How can a binder grip a helical surface where greasy side chains lie among charged ones? It has to cover the nonpolar groups without leaving a buried charge unpaired. The target here is a DUF3572 family protein from Salinarimonadaceae, and the binder is a nanobody. Nothing was measured experimentally: structures and binding effects alike are computational predictions.

Target sequence: MKLPSPDQARETAIAVFARIVADEERLGRFFDLTGLRPDGIREASTTPQFFEAVLDHVVNYEPLLVEIAAELDMDPHAIVAAHACLAPRPPE

Starting nanobody: QVQLQESGGGLVQAGGSLRLSCTVSGRTSSYYVLGWFRQAAGKGREFVAAMIWIADITYHTDSVKGRFTISKDSAKNTMYLQMNSLKPEDTAVYYCAHVTVLSPSGKSSRADNWGQGTQVTVSS

The two are predicted to dock like this:
């Protein structure tokens, strides 16, 4: 399995987040489940943890993962791989 | 419906700088993605940069990284494209648009509500 580079994974996370922002229901769920407030999102987005959180939200909810992957004309596995690239490494 | 108006284009020497503006009017929301695209004579329209408005998250295509910077002034409802170190190959009509789908590479991005365009000409 080939993982994307960190830059490629961030680009995927940005594209995924753009699909969330474009849909009021998706964005509302994102705020509800992550605990982020609308007025805190700009500050949060300056951190690498934000992009990992975006992908984590999507990867852990298969209906959303499948929908966004289709909208981006991507294999869902590519989004999962981007998440793996940005996620904390598991213990060895 | 969002209406977009570009300005700031012109003629500049290679190595020079320009700042383009895109004023947003009509239906207003913080929940949109705006982008810059350009079209050289005889070529298709290509993605340059985009911004997720509520988060100030930006993305630039590889050919302009480090030279172009997308930004905004929320109070003026205006997006900017600061273009530095301009090259003759940057000559194009520049459009701002509402990005409906931002692709990871930018290359397959889809947009609507195109502005009228502003000409940028970079002489050698």
């Amino acid at each position: 399995m080939k993982l994307p580079s960190p830059d490629q994974a961030r680009e995927t996370a940005i594209a995924v987040f753009a699909r969330i922002v474009a849909d009021e229901e998706r964005l509302g769920r994102f705020f509800d489940l992550t605990g982020l407030r609308p007025d805190g999102i700009r500050e949060a987005s300056t951190t690498p943890q934000f992009f990992e959180a975006v992908l984590d939200h999507v990867v852990n909810y298969e209906p959303l993962l499948v929908e966004i992957a289709a909208e981006l004309d991507m294999d869902p596995h590519a989004i999962v791989a981007a998440h793996a690239c940005l996620a904390p490494r598991p213990p060895e | 419906q969002v209406q977009l108006q570009e300005s700031g284009g012109g003629l500049v020497q290679a190595g020079g700088s320009l700042r383009l503006s895109c004023t947003v009017s009509g239906r207003t929301s913080s929940y949109y993605v705006l982008g810059w695209f350009r079209q050289a004579a005889g070529k298709g329209r290509e993605f340059v940069a985009a911004m997720i408005w509520i988060a100030d998250i930006t993305y630039h295509t590889d050919s302009v990284k480090g030279r172009f910077t997308i930004s905004k002034d929320s109070a003026k409802n205006t997006m900017y494209l600061q273009m530095n170190s301009l090259k003759p190959e940057d000559t194009a009509v520049y459009y701002c648009a509402h990005v409906t789908v931002l692709s990871p590479s930018g290359k397959s991005s889809r947009a609507d509500n195109w502005g009228q365009g502003t000409q940028v000409t970079v002489s050698s």

Numbering runs sequentially along each chain, not by an antibody scheme. Every replacement is in the nanobody, whose binding loops are CDR1, CDR2 and CDR3. Each design is built on and compared with the reference, the best design so far.

## Design 1

Assume p.Ala55Tyr + p.Asp56Glu is introduced into CDR2. Is binding predicted to drop?

Prediction: No, it rises, and this design becomes the reference. Ala55 makes a backbone hydrogen bond to target Ser45, whereas Tyr55, in a shifted pose, lies against target Leu27, Phe31 and Ile41. Position 56 trades its salt bridge with target Arg42 for a backbone hydrogen bond. Burying the ring plausibly helps, though the two replacements are not separated.

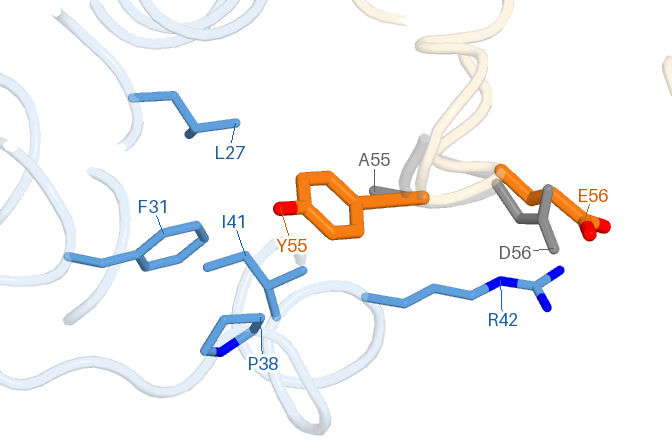
Replacements p.Ala55Tyr + p.Asp56Glu near target Phe31, Ile41 and Arg42, with old side chains gray, new ones orange and target residues blue. Each close-up shows one of several predicted models, with close polar atoms joined by dashes; the discussion ignores those that don't recur across predictions.

## Design 2

In what direction, if any, would p.Tyr55Ala + p.Arg110Lys move binding?

Prediction: Downward. Ala55 regains the bond to target Ser45 but gives up the ring's nonpolar contacts. In CDR3, Arg110 only grazes the target and Lys110 makes no lasting contact. The lost ring is the likelier cause, and a renewed salt bridge from Glu56 to target Arg42 does not compensate.

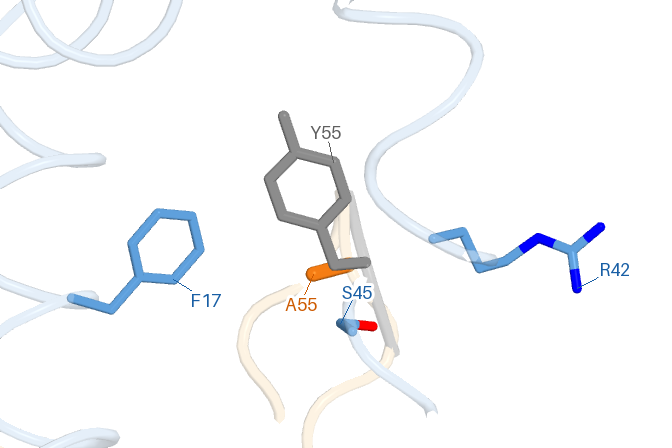
Replacement p.Tyr55Ala near target Phe17, Arg42 and Ser45.

## Design 3

Is p.Tyr55Val + p.Pro104Tyr a neutral change for binding?

Prediction: No, it is highly detrimental. The variant cannot be placed reliably on the target, so its contacts are unknown. Valine may be too short to replace Tyr55, or tyrosine too bulky where CDR3's Pro104 meets target Ile14.

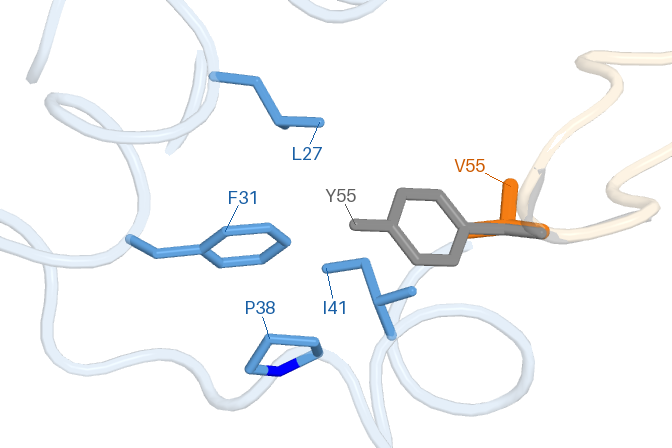
Replacement p.Tyr55Val, overlaid on the reference pose near target Leu27, Phe31, Pro38 and Ile41.

## Design 4

Does p.Val101Ile + p.Ser105Asn, in CDR3, bring about stronger binding than the reference?

Prediction: Yes, and both replacements are carried forward. Val101 rests on target Leu72, while Ile101 rests on target Arg19. Asn105 only brushes target Glu11, losing the hydrogen bonds of Ser105. The pose also shifts, bringing Tyr55 onto target Phe17 and Val21. Better overall seating may explain the gain, but neither replacement can take sole credit.

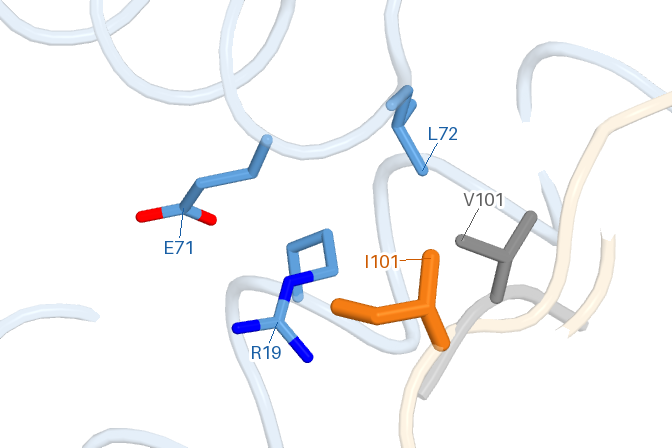
Replacement p.Val101Ile near target Arg19, Glu71 and Leu72.

## Design 5

Which better describes the p.Pro104His variant: a stronger binder than the reference, or a weaker one?

Prediction: A much weaker one. Pro104 now sits against target Thr12, Ala15 and Met74, and histidine loses Ala15. In CDR2, Ile52 and Ile57 also lose contact with target Phe17 and Phe51, respectively. Proline's compact ring probably both fits the spot and steadies the loop.

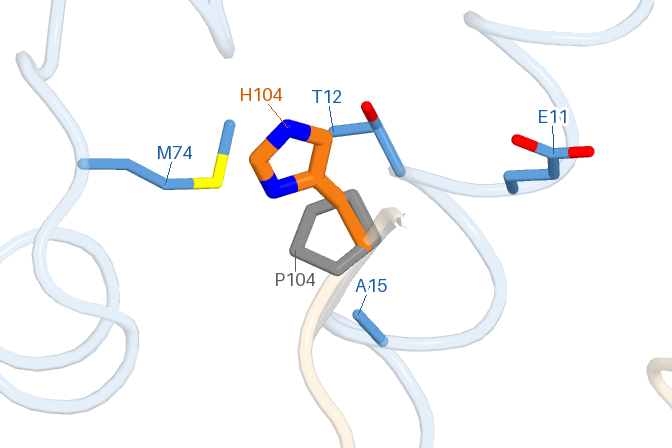
Replacement p.Pro104His near target Glu11, Thr12, Ala15 and Met74.

## Design 6

Assume p.Tyr59His is introduced into CDR2. Is binding predicted to drop?

Prediction: No, it rises, making this the new reference. Both rings touch target Glu11 and Ile14, so the contacts do not explain the gain. A smaller side chain able to carry positive charge may suit the neighboring carboxylate.

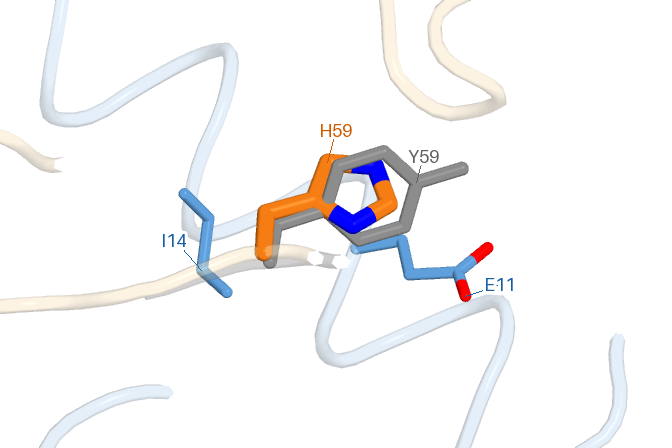
Replacement p.Tyr59His near target Glu11 and Ile14.

## Design 7

In what direction, if any, would p.Ile52Ser + p.Ile101Val move binding?

Prediction: Sharply downward. No dependable pose emerges. In the reference, Ile52 covers target Phe17, Ala18 and Val21, a nonpolar patch poorly suited to a small hydroxyl side chain. Serine is therefore the main suspect, although shortening Ile101 beside target Arg19 could contribute.

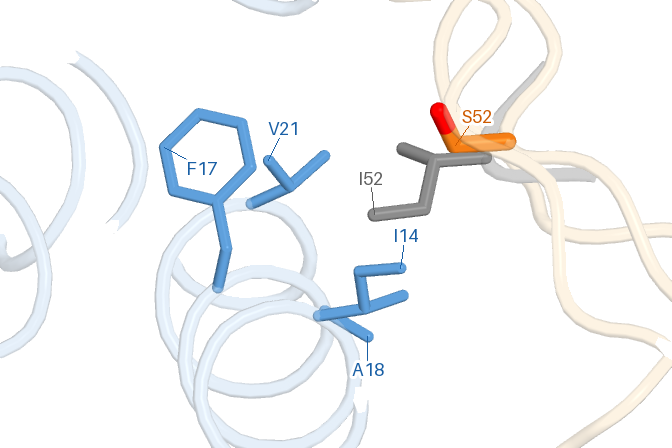
Replacement p.Ile52Ser, overlaid on the reference pose near target Ile14, Phe17, Ala18 and Val21.

## Design 8

Is p.Tyr55Gln a neutral change for binding?

Prediction: No, it is very damaging. Glutamine still reaches target Phe17 and Ile41 but loses Val21, and framework Lys65 loses its salt bridge to target Asp7. This lone replacement suggests that a flexible polar amide cannot stand in for a broad ring on this greasy surface.

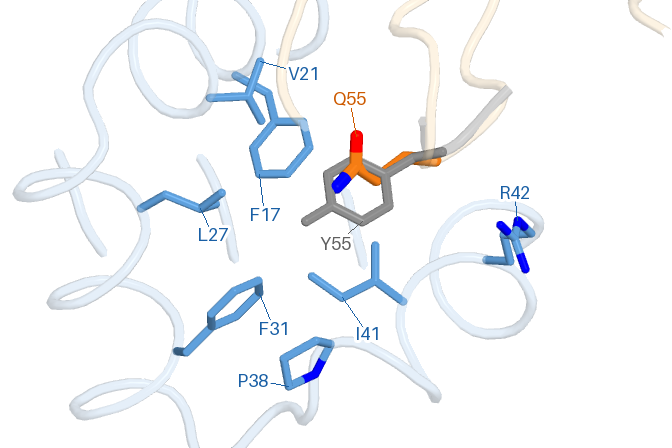
Replacement p.Tyr55Gln near target Phe17, Val21 and Ile41.

## Design 9

Does p.Tyr55Gln + p.Pro104Ile bring about stronger binding than the reference?

Prediction: No, binding weakens greatly. Gln55 again misses target Val21, while Ile104 keeps target Thr12 and Met74 but exchanges Ala15 for Glu11. A new salt bridge from Lys107 to target Asp73 brings no rescue. Since Gln55 alone is so costly, the effect of isoleucine cannot be judged.

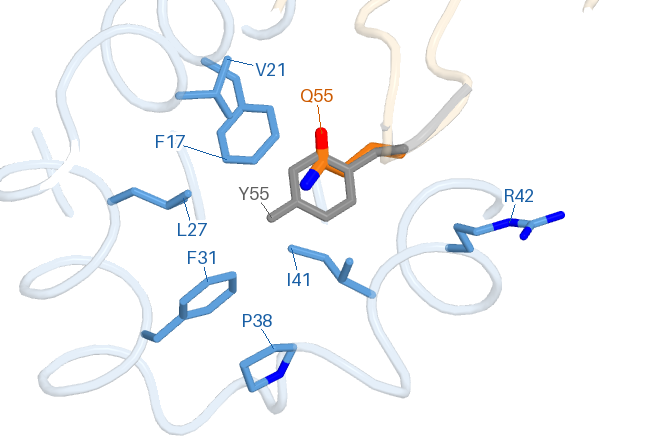
Replacement p.Tyr55Gln in the double variant, near target Phe17, Val21 and Ile41.

## Design 10

Is the p.Tyr32Asp + p.Leu102Tyr variant a stronger binder than the reference, or a weaker one?

Prediction: A far weaker one. In CDR1, Tyr32 lies on target Val21 and Ala22, whereas aspartate hardly reaches Ala22. In CDR3, Tyr102 presses on target Ile14 and Ala15, which leucine only skims. A charge beside nonpolar residues, crowding by the new ring, or both could be responsible.

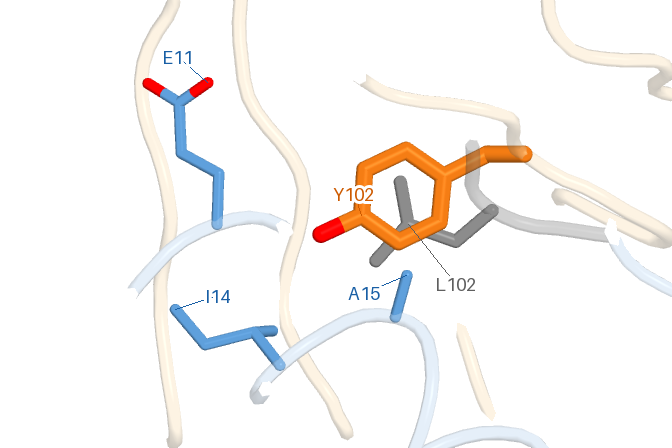
Replacement p.Leu102Tyr near target Glu11, Ile14 and Ala15.

## Design 11

Assume p.Glu56Asp + p.Leu102Phe is introduced. Is binding predicted to drop?

Prediction: Yes, steeply. Asp56 keeps the salt bridge that Glu56 makes with target Arg42, and Phe102 settles against target Ile14, Ala15 and Ala18. A ring at 102 again adds contact in a poorer design, hinting that bulk there hinders seating, though the shorter acid may share the blame.

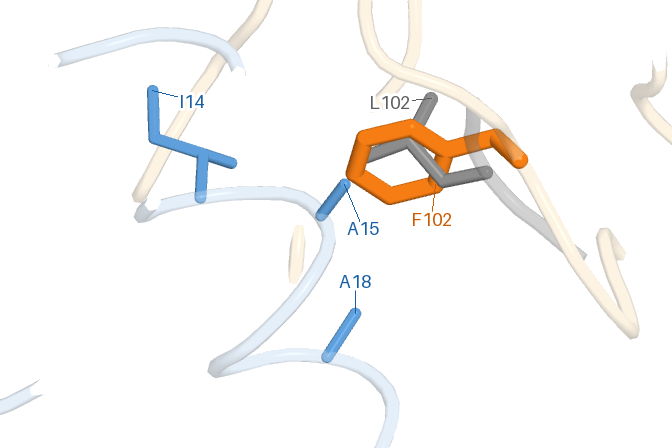
Replacement p.Leu102Phe near target Ile14, Ala15 and Ala18.

## Design 12

In what direction, if any, would p.Ile57Leu move binding?

Prediction: Downward. Ile57 nestles among target Ile14, Phe17, Ser45, Phe50 and Phe51, and leucine keeps all but Ile14. The two side chains are equally large and similarly greasy, so the position of the branch seems to matter in this pocket.

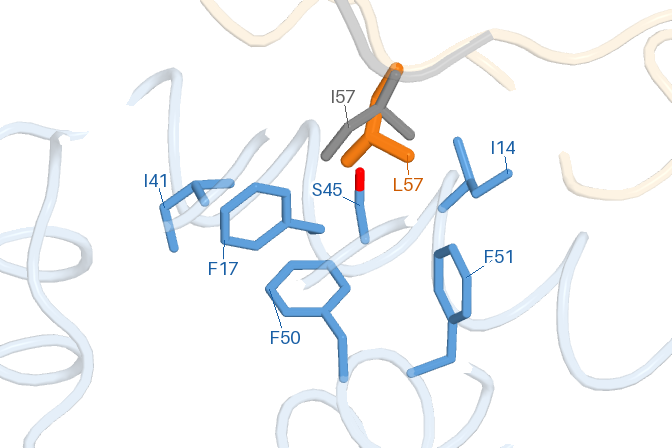
Replacement p.Ile57Leu near target Ile14, Phe17, Ser45, Phe50 and Phe51.

## Design 13

Is p.Tyr55Phe + p.Thr100Pro a neutral change for binding?

Prediction: No, it is detrimental. Phe55 keeps tyrosine's partners and adds target Pro38. In CDR3, Pro100 loses the backbone hydrogen bond from Thr100 to target Arg19, and the Lys65 salt bridge to target Asp7 also goes. These polar losses may explain the drop, but a role for tyrosine's hydroxyl cannot be excluded.

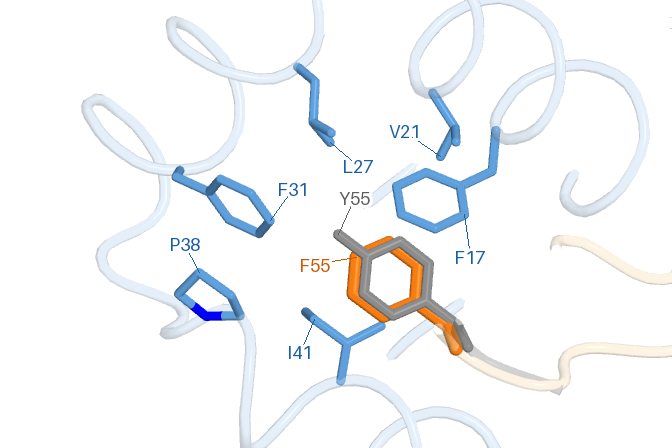
Replacement p.Tyr55Phe near target Phe17, Val21, Pro38 and Ile41.

## Design 14

Does p.Tyr55Arg + p.Ile101Thr bring about stronger binding than the reference?

Prediction: No, binding is far weaker, and the model finds no trustworthy pose. Arginine would bring a charge to the nonpolar patch under Tyr55, probably a costly mismatch. Threonine would also offer less nonpolar surface to target Arg19 than Ile101 does.

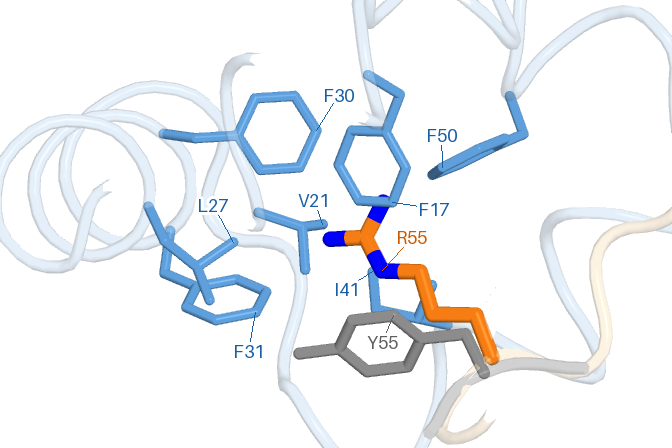
Replacement p.Tyr55Arg, overlaid on the reference pose near target Phe17, Val21, Phe31 and Ile41.

## Design 15

Which better describes the p.Glu56Asp + p.His59Tyr variant: a stronger binder than the reference, or a weaker one?

Prediction: A weaker one. The salt bridge to target Arg42 survives, while Tyr59 touches target Glu11 but not Ile14. Undoing the gain of design 6 could account for the decline. Asp56 accompanies a milder loss here than in design 11, which casts further suspicion on Phe102.

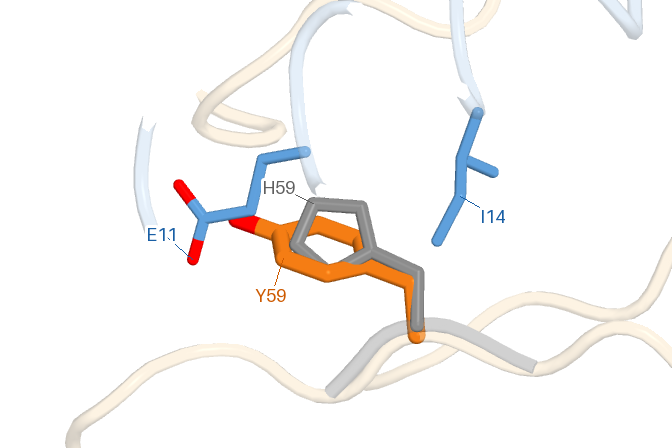
Replacement p.His59Tyr near target Glu11 and Ile14.

## Design 16

Assume p.Ile52Val is introduced. Is binding predicted to drop?

Prediction: No, it stays about level, and the reference is retained. Valine keeps target Val21 while letting go of Phe17 and Ala18. Set beside design 7, this suggests that nonpolar character matters more at 52 than full reach.

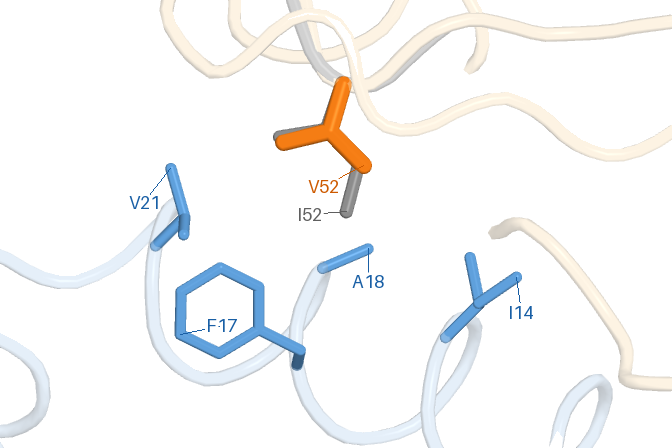
Replacement p.Ile52Val near target Ile14, Phe17, Ala18 and Val21.

## Design 17

In what direction, if any, would p.His59Arg move binding?

Prediction: Neither way; it stays roughly put, and His59 remains. Arginine forms a salt bridge with target Glu11 but loses target Ile14. The two effects may cancel, particularly as exposed salt bridges often contribute little.

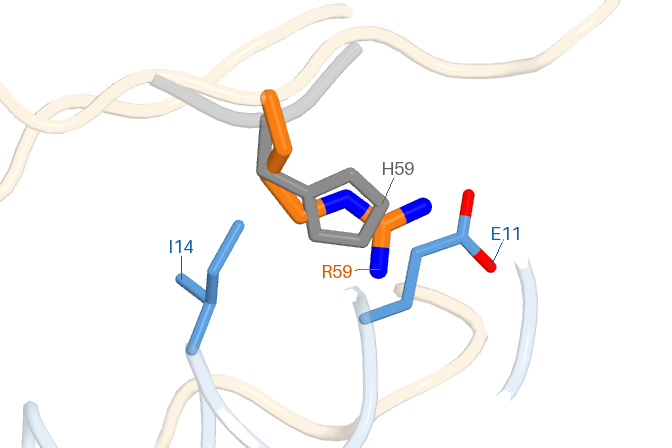
Replacement p.His59Arg near target Glu11 and Ile14.

## Design 18

Is p.Tyr32Gly + p.Ile101Val a neutral change for binding?

Prediction: Yes, essentially neutral, so the reference stands. Gly32 gives up target Val21 and Ala22, and Val101 only grazes target Arg19, Glu71 and Leu72. Unless the effects offset each other, neither larger side chain is essential. That points more firmly to Ser52 in design 7, and suggests that design 10 suffers from something beyond losing the Tyr32 ring.

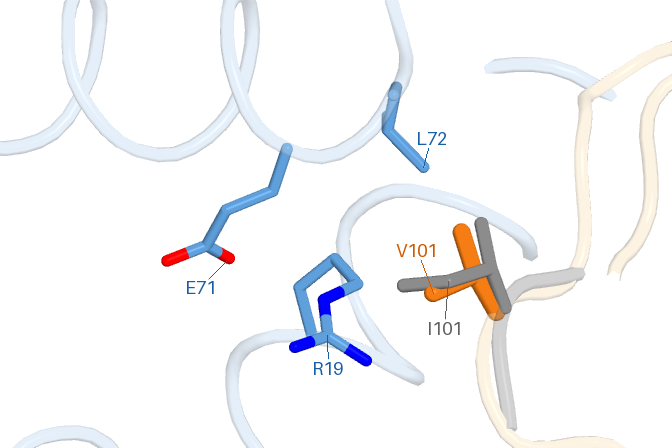
Replacement p.Ile101Val near target Arg19, Glu71 and Leu72.

## What the predictions favor

The best overall is design 6, which carries p.Ala55Tyr + p.Asp56Glu + p.Tyr59His + p.Val101Ile + p.Ser105Asn. It is predicted to bind far better than the starting nanobody, with a confidently modelled interface.

Its sequence: QVQLQESGGGLVQAGGSLRLSCTVSGRTSSYYVLGWFRQAAGKGREFVAAMIWIYEITHHTDSVKGRFTISKDSAKNTMYLQMNSLKPEDTAVYYCAHVTILSPNGKSSRADNWGQGTQVTVSS

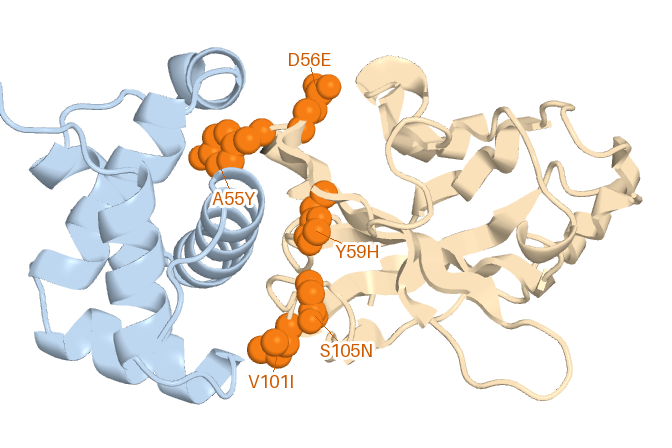
The whole final complex, with the target pale blue, the binder pale orange and side chains that differ from the start as orange spheres.

The predictions favor a nonpolar CDR2 core around target Phe17. That means an aromatic ring at binder position 55, with tyrosine best supported, isoleucine rather than leucine at 57, and isoleucine or valine at 52. In CDR3 they favor proline at 104, against target Thr12, Ala15 and Met74.

Around this core, the preferred design pairs Glu56 with target Arg42, framework Lys65 with target Asp7 and Glu11, and Thr100 with target Arg19 through a backbone hydrogen bond. Histidine or arginine at 59 does better than tyrosine beside target Glu11. Positions 32 and 101 appear to tolerate smaller uncharged residues.

The predictions argue most directly against glutamine at 55 and histidine at 104. Paired replacements also warn, less certainly, against small or charged residues at 55, serine at 52, aspartate at 32, proline at 100 and aromatic rings at 102. On this target, a well-fitted nonpolar core appears to matter more than added contacts or extra salt bridges.